Engineer: The target is an NAD(P)-binding protein from Fusarium falciforme: MASFSNNVIAITGAASGMGFEIAKILIVKGAALSPADVQGTALESAAVELRKLGGPDAVVLTTRVNIIVRSDVDAWIQTTVSKLGGLHRAVNLEGVIDDNMGAMNLDAQDDSGYDSVMDVNVRGVWNCMRAQLRHVQPGASIVNASSAAGLIGFAGGAAYTASKHAVSGLTRSTAKEFGLKNIRVNAVAP

The starting binder is a 65-residue minibinder: DDDDIVKIKIIYPNKNGQVDEDDDIYAYVDKKNVEEIMIKLILISLESSPEDIKSDLLKYLKSLQ

Folding the sequences together gives this model.
């Protein structure tokens, strides 16, 4: 049960959904958590529950982070390391789909949907991985959320498809770079 | 229906950091269970040692079939 004792784990998208569910499991397993989300109020509410589940020794350091802003991400990871003593694992779950997903062919779309998904799904993940990889301990593991759209194409989903292929590519490239340093990078693509 | 079955794939490097698409790990799962299975796959990927991670992932995926 204490399989994550003394592990400092960074999680994006931690205020809700799958990120919150994963954070709840990890705090029960003894992890020190550095959860991040752009939704600051929801994140603080999630942290109250995490501290309750983890008990009196629970370590939860919340940071409001917009992952598309490099300085937010760099500060988040620097604070995680300085206050929690290191960084051992990371889970990068933040992602969006564009409003017109499944509805329009590429030639009918404007740039706003493309910009949105590329900024969050690619630039955001890039910012997080870069900061995390500069600070992780040997033996570390980073897990990214990709998608079936990161492996194959979907009509009506060109921007999202492109963004998730980029996440898959970042995963494969950094796995080759850091694997010889005993740092694992993987992705789950549902 | 068969439309309720989706493929989940794990981009998995081998233990030396080499990545080959043929080495990726996958399963076909009921659409209703995708989030639960994704959570478990993420947890296994975080927990397992480099030596055990492939076998742990495959063992879990086989248990779904």
């Amino acid at each position: 049960m204490a399989s994550f004792s003394n592990n400092v784990i960074a999680i994006t998208g931690a205020a809700s959904g799958m990120g919150f569910e994963i954070a709840k499991i990890l705090i029960v397993k003894g992890a020190a958590l550095s959860p991040a989300d752009v939704q600051g109020t929801a994140l603080e509410s999630a942290a109250v529950e995490l501290r309750k589940l983890g008990g009196p020794d629970a370590v939860v350091l919340t940071t409001r982070v917009n992952i598309i802003v490099r300085s937010d991400v760099d500060a988040w990871i620097q604070t995680t390391v300085s206050k929690l003593g290191g960084l051992h694992r990371a889970v990068n779950l933040e992602g969006v789909i564009d409003d017109n997903m499944g509805a329009m062919n590429l030639d009918a779309q404007d740039d706003s949907g493309y910009d949105s998904v590329m900024d969050v799904n690619v630039r955001g993940v890039w910012n997080c991985m870069r900061a995390q990889l500069r600070h992780v301990q040997p033996g570390a593991s980073i897990v990214n959320a990709s998608s079936a759209a990161g492996l194959i194409g979907f009509a009506g989903g060109a921007a999202y498809t492109a963004s998730k292929h980029a996440v898959s590519g970042l995963t494969r490239s950094t796995a080759k770079e850091f694997g010889l340093k005993n740092i694992r990078v993987n992705a789950v693509a549902p | 229906d068969d439309d309720d079955i989706v493929k989940i794939k794990i981009i998995y490097p081998n233990k030396n950091g080499q990545v080959d698409e043929d080495d990726d790990i996958y399963a076909y799962v009921d659409k209703k269970n995708v989030e639960e299975i994704m959570i478990k796959l993420i947890l296994i990927s975080l927990e397992s040692s480099p030596e055990d991670i492939k076998s742990d992932l495959l063992k879990y995926l086989k248990s779904l079939q």

Where do they meet?

Analyst: A binder strand pairs with the target's strand at Ala187 and Ala189. A binder helix covers the target's hydrophobic Met18, Ile22, Val91, Val143 and Val188, while a loop faces its Arg172 and Lys176. Every structure and outcome here is a computer prediction, with nothing measured. Each candidate is compared with the reference, the best design so far.

Engineer: Take arginine in place of the binder's Lys15, which has no steady contact, and methionine in place of Ser45, whose backbone hydrogen-bonds to the target's Ser141 and Arg184. Is that neutral for binding?

Analyst: No, it's predicted to be beneficial, and this becomes the reference. Arg15 rests against the target's Arg184, and Met45 reaches its Val143 and Asn186. Methionine plausibly covers surface that serine cannot, though either mutation could be responsible.

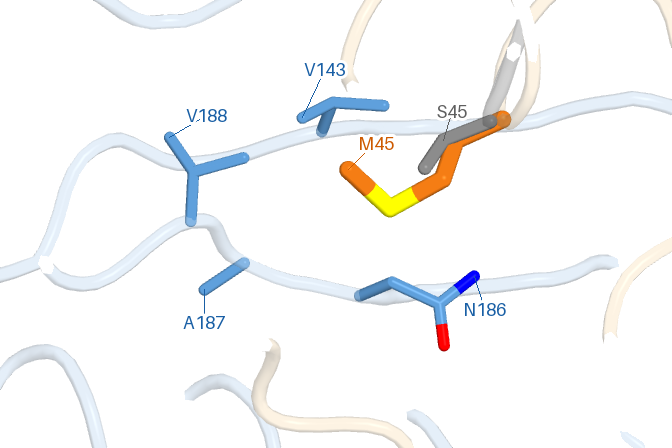
Methionine in place of Ser45 near the target's Val143, Asn186, Ala187 and Val188, with the old side chain gray, the new orange and target residues blue. In every panel, a dashed line is a polar contact in that particular model; the text follows the consensus of the predictions, so the two can differ.

Engineer: Does binding get worse or better with aspartate in place of Glu47, which touches the target's Phe4, and asparagine in place of Ser49, which grazes its Arg184?

Analyst: Most likely neither, by the prediction, so the reference stays. Asp47 trades Phe4 for a backbone hydrogen bond to Arg184, and Asn49 makes no lasting contact. These positions seem to tolerate modest polar swaps.

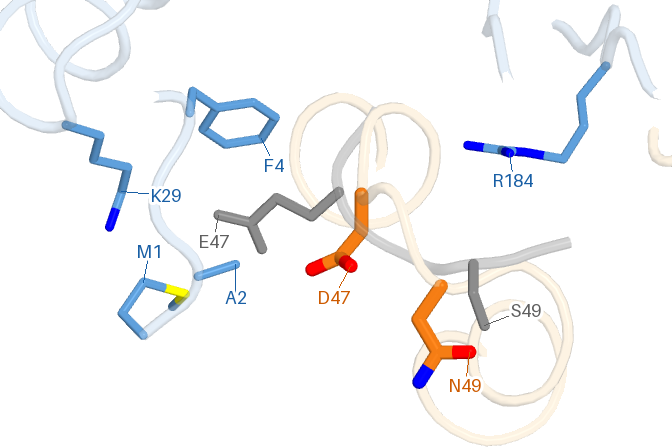
Aspartate in place of Glu47 and asparagine in place of Ser49, with the target's Phe4, Lys29 and Arg184.

Engineer: Leu46, on the binder's helix, nestles among the target's Phe4, Leu26, Arg89, Val91 and Val143. Suppose tyrosine replaced it. Would that make a poorer binder?

Analyst: Yes, a poorer one is predicted. Tyr46 hydrogen-bonds to the target's backbone at Ala90 and Val91 but stops packing against Leu26 and Val91. The hollow probably suits compact leucine better than a long, polar-tipped ring.

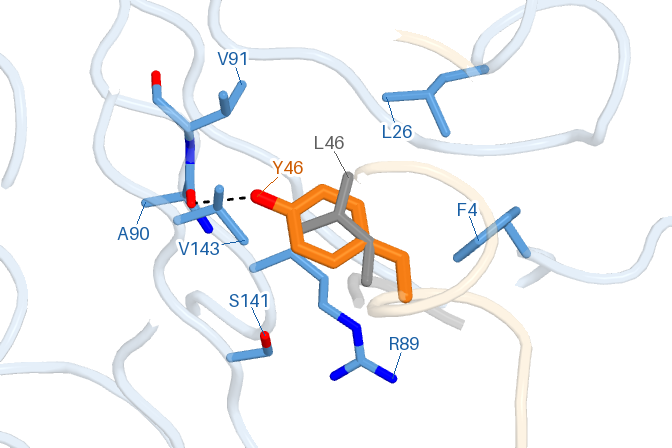
Tyrosine in place of Leu46, with the target's Phe4, Leu26, Arg89, Ala90, Val91 and Val143.

Engineer: The binder's strand residue Lys9 touches the target's Leu151 and pairs backbones with Ala189. Does histidine in its place weaken the interaction?

Analyst: No, the modelled interaction tightens, and His9 joins the reference. It makes the same contacts as lysine, so they don't explain the gain.

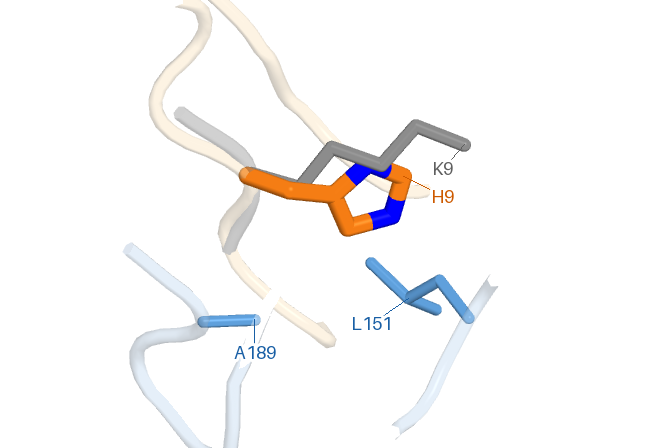
Histidine in place of Lys9, with the target's Leu151 and Ala189.

Engineer: In the binder's loop, Asp22 forms salt bridges with the target's Arg172 and Lys176. Is asparagine there a neutral change?

Analyst: No, it's computed to be detrimental. Asn22 loses both bridges and holds no steady contact. The two side chains are nearly the same size, so the missing negative charge is the likely cause.

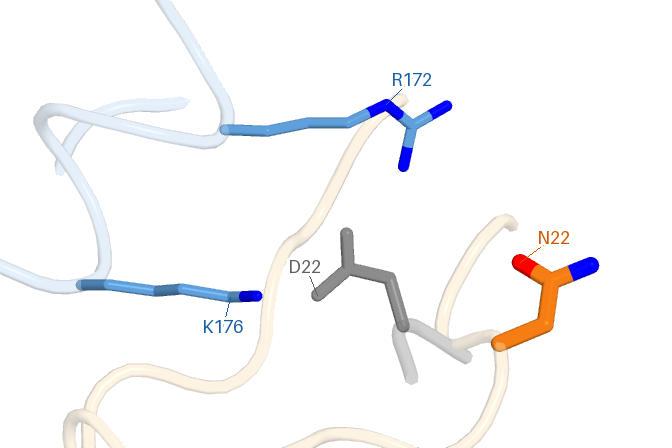
Asparagine in place of Asp22, with the target's Arg172 and Lys176.

Engineer: The binder's Pro13 lies against the target's Thr171, Arg172 and Ala175, and Asp24 bridges to Arg172. With leucine in place of Pro13 and glutamine in place of Asp24, is binding worse or better?

Analyst: Worse, the prediction says. Leu13 keeps proline's contacts and adds a backbone hydrogen bond to the target's Asn186, while Gln24 loses the bridge. That lost charge pair is a plausible culprit, but neither mutation is seen alone.

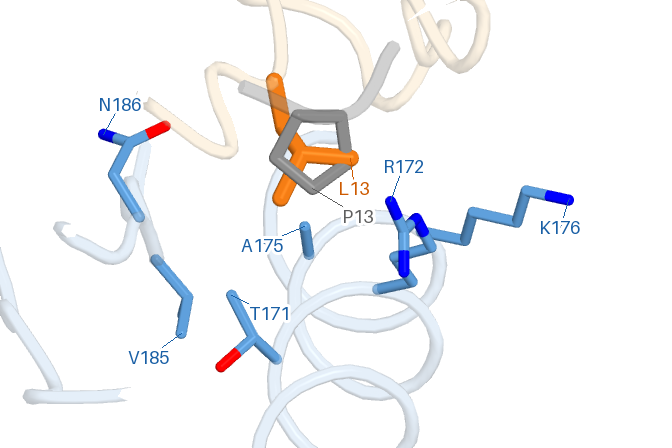
Leucine in place of Pro13, with the target's Thr171, Arg172, Ala175 and Asn186.

Engineer: Suppose leucine replaced the binder's Ile10, which just brushes the target's Ala187, and methionine replaced Leu46 in its hydrophobic hollow. Would binding suffer?

Analyst: Yes, it's expected to. Leu10 reaches the target's Val188, but Met46 gives up Val143. As with tyrosine, the fit at 46 may be poorer than leucine's, although Leu10 could share the blame.

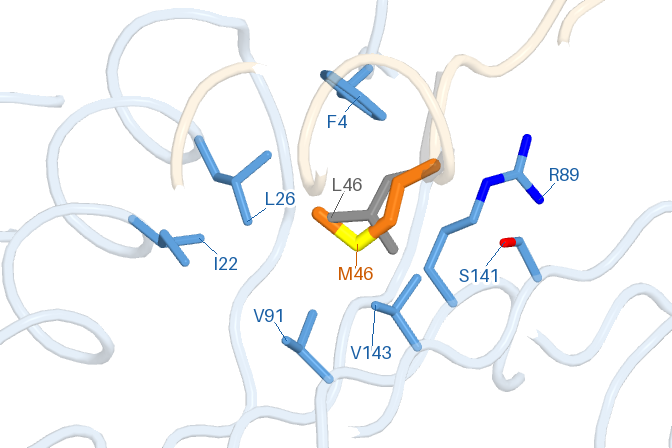
Methionine in place of Leu46, with the target's Phe4, Leu26, Arg89, Val91 and Val143.

Engineer: The binder's Arg15 touches the target's Gly179 and Arg184 and hydrogen-bonds to Asn182. Does aspartate in its place weaken the interaction?

Analyst: No, the predicted interaction is essentially unaffected, and Arg15 stays. Asp15 keeps both packing contacts and swaps the hydrogen bond for a salt bridge with Arg184. Since opposite charges do about equally well, this position seems permissive.

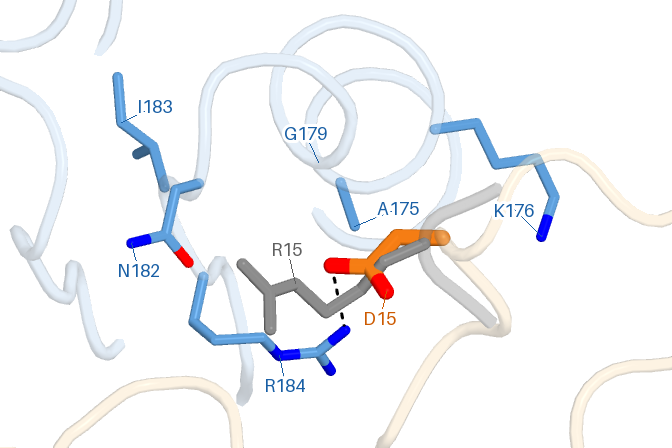
Aspartate in place of Arg15, with the target's Gly179, Asn182 and Arg184.

Engineer: Consider glutamine in place of Pro13, still against the target's Thr171, Arg172 and Ala175, with tyrosine in place of Asn16, which skims its Leu180. Is the pair neutral?

Analyst: No, it's beneficial in the model, and both enter the reference. Gln13 hydrogen-bonds to the backbone of the target's Ala175, and its own backbone bonds to Asn186. The binder's Val19 also gains contacts with Arg172 and Ala175, while Tyr16 has no steady partner. Leu13 made the Asn186 bond too, so glutamine's side-chain bond may matter more, though its share isn't isolated.

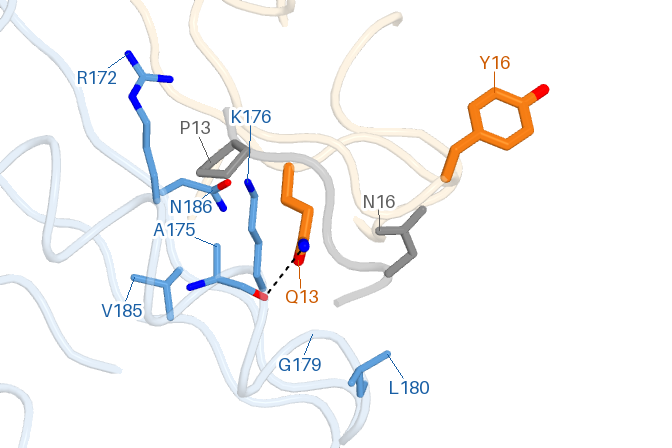
Glutamine in place of Pro13 and tyrosine in place of Asn16, with the target's Arg172, Ala175, Leu180 and Asn186.

Engineer: The binder's Asp20 now bridges to the target's Lys176, and Glu21 grazes Arg172. Which way does binding go with phenylalanine in place of Asp20 and glutamine in place of Glu21?

Analyst: It's predicted to get far worse. Phe20 finds no partner, Gln21 still only grazes Arg172, and the binder's Asp24 loses its bridge too. Removing two negative charges probably loosens the loop from this positive patch.

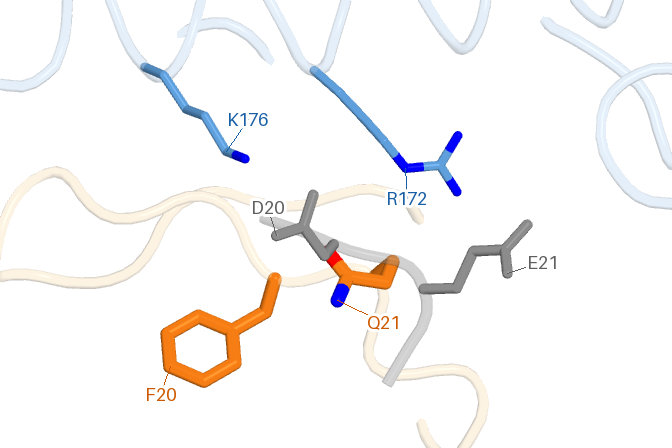
Phenylalanine in place of Asp20 and glutamine in place of Glu21, with the target's Arg172 and Lys176.

Engineer: On the binder's helix, Ile39 meets the target's Met18, Glu21 and Ile22. If it were phenylalanine, would the binder be poorer?

Analyst: Yes, much poorer in the model. Phe39 keeps those contacts and adds the target's Ile25, but the binder's Glu35 and Ile42 both lose Met18. The bulky ring may disturb how the helix sits.

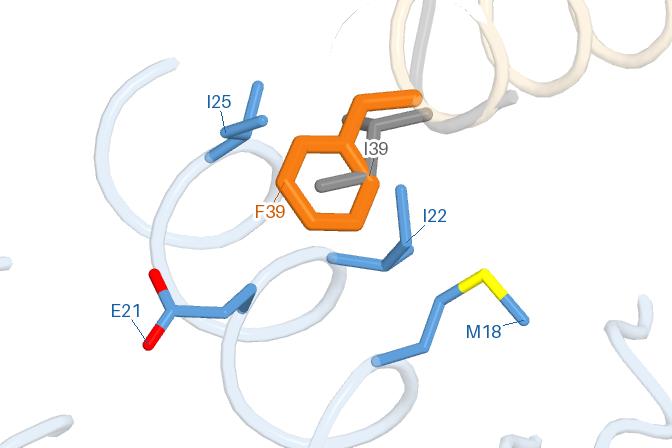
Phenylalanine in place of Ile39, with the target's Met18, Glu21, Ile22 and Ile25.

Engineer: The binder's Glu47 touches the target's Phe4, and the backbone of Ser48 bonds to its Arg184. Do tyrosine in place of Glu47 and glutamine in place of Ser48 weaken the interaction?

Analyst: Yes, the computed interaction weakens sharply. Tyr47 leaves Phe4 and takes over the Arg184 bond, while Gln48 lies against the target's Arg89. The binder's Leu46 loses Leu26, and its Asp20 loses Lys176. Larger side chains at the helix end may shift the whole binder.

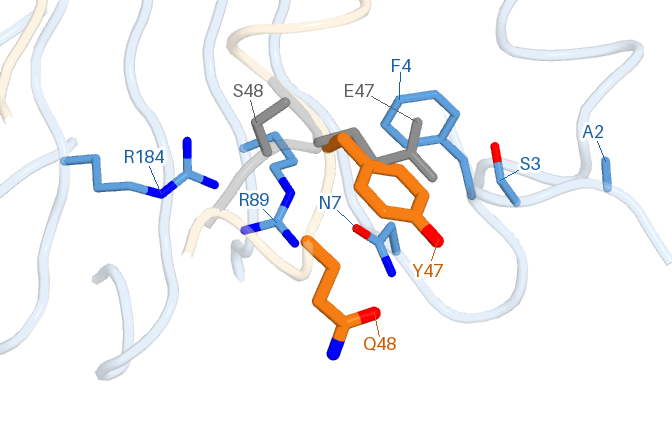
Tyrosine in place of Glu47 and glutamine in place of Ser48, with the target's Phe4, Arg89 and Arg184.

Engineer: What about tyrosine alone in place of Ser48, with its backbone bond to the target's Arg184? Is that neutral?

Analyst: No, it's predicted to be highly detrimental. Tyr48 loses that bond and leans on the target's Arg89 and Gly139, and the distant Asp20 bridge breaks again. Together with the glutamine candidate, this suggests that position 48 needs a small residue.

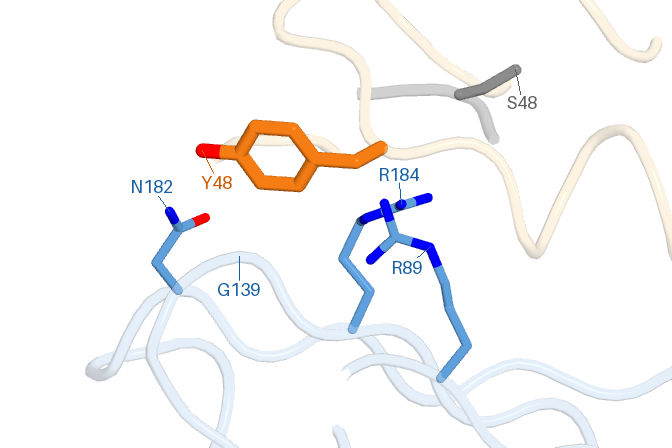
Tyrosine in place of Ser48, with the old binder laid onto the new pose and the target's Arg89, Gly139 and Arg184 drawn.

Engineer: The binder's Val19 sits against the target's Arg172, Ala175 and Lys176, and Met45 covers its Val143, Asn186, Ala187 and Val188. Is binding worse or better with aspartate in place of Val19 and serine in place of Met45?

Analyst: Far worse, according to the prediction. Asp19 hardly reaches Lys176, and Ser45 packs only against Val143. Both lose nonpolar contact, so either could be the cause, and an extra acid beside the positive patch doesn't rescue the pair.

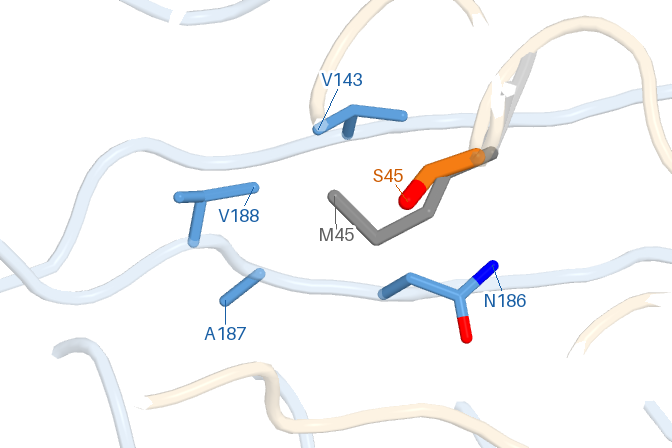
Serine in place of Met45, with the target's Val143, Asn186, Ala187 and Val188.

Engineer: The binder's Ile11 pairs backbones with the target's Ala187 and touches Ser168 and Arg172, while Gly17 has no steady contact. Suppose phenylalanine replaced Ile11 and tyrosine replaced Gly17. Would that bind more poorly?

Analyst: Yes, a large loss is predicted. Phe11 adds the target's Leu151 and Ala189, and Tyr17 finds no partner, but the binder's Val19 comes away from Arg172 and Ala175. Either crowding by Phe11 or the loss of glycine's flexibility could displace the loop.

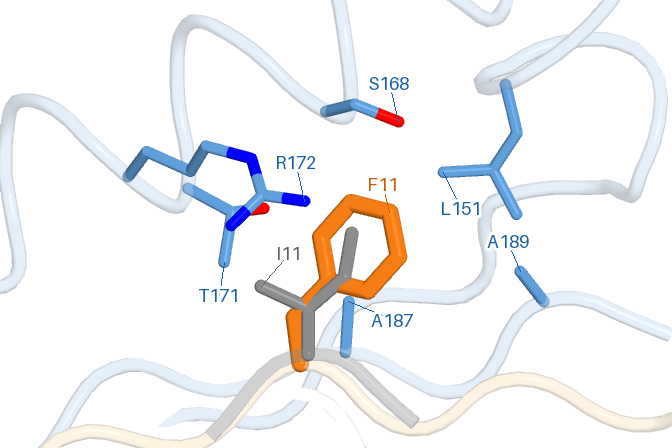
Phenylalanine in place of Ile11, with the target's Leu151, Ser168, Arg172, Ala187 and Ala189.

Engineer: Which design comes out best overall?

Analyst: The one carrying His9, Gln13, Arg15, Tyr16 and Met45, whose predicted binding is far better than the starting binder's: DDDDIVKIHIIYQNRYGQVDEDDDIYAYVDKKNVEEIMIKLILIMLESSPEDIKSDLLKYLKSLQ

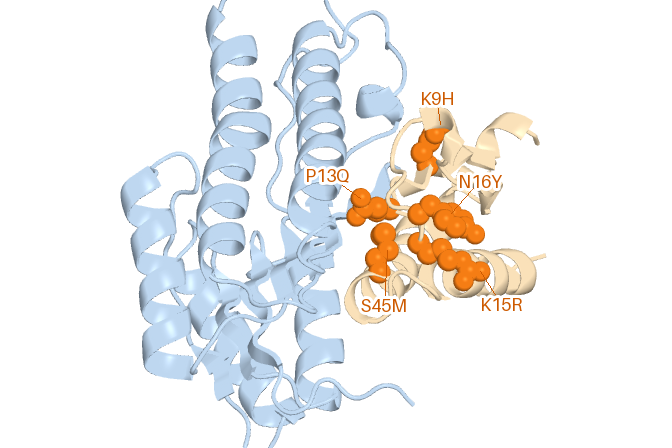
The final complex, with the target pale blue, the binder pale orange and side chains that differ from the start as orange spheres.

Engineer: So what does this target want from a binder?

Analyst: The predictions favor a strand paired with the target's Ala187 and Ala189, here through the binder's Ile11 and His9. They favor aliphatic helix residues over the hydrophobic patch: Met38, Ile42 and Leu43 as they stand, isoleucine at 39, leucine at 46 and probably methionine at 45. The binder's loop does best with aspartates at 20, 22 and 24 near the target's Arg172 and Lys176, and probably with valine at 19 and a hydrogen-bonding glutamine at 13. Position 15 accepts either charge.

They disfavor neutralizing those aspartates, enlarging Ser48, and placing aromatic rings at 39 or 46, or possibly at 11. A larger side chain that gains contacts of its own can cost its neighbors theirs.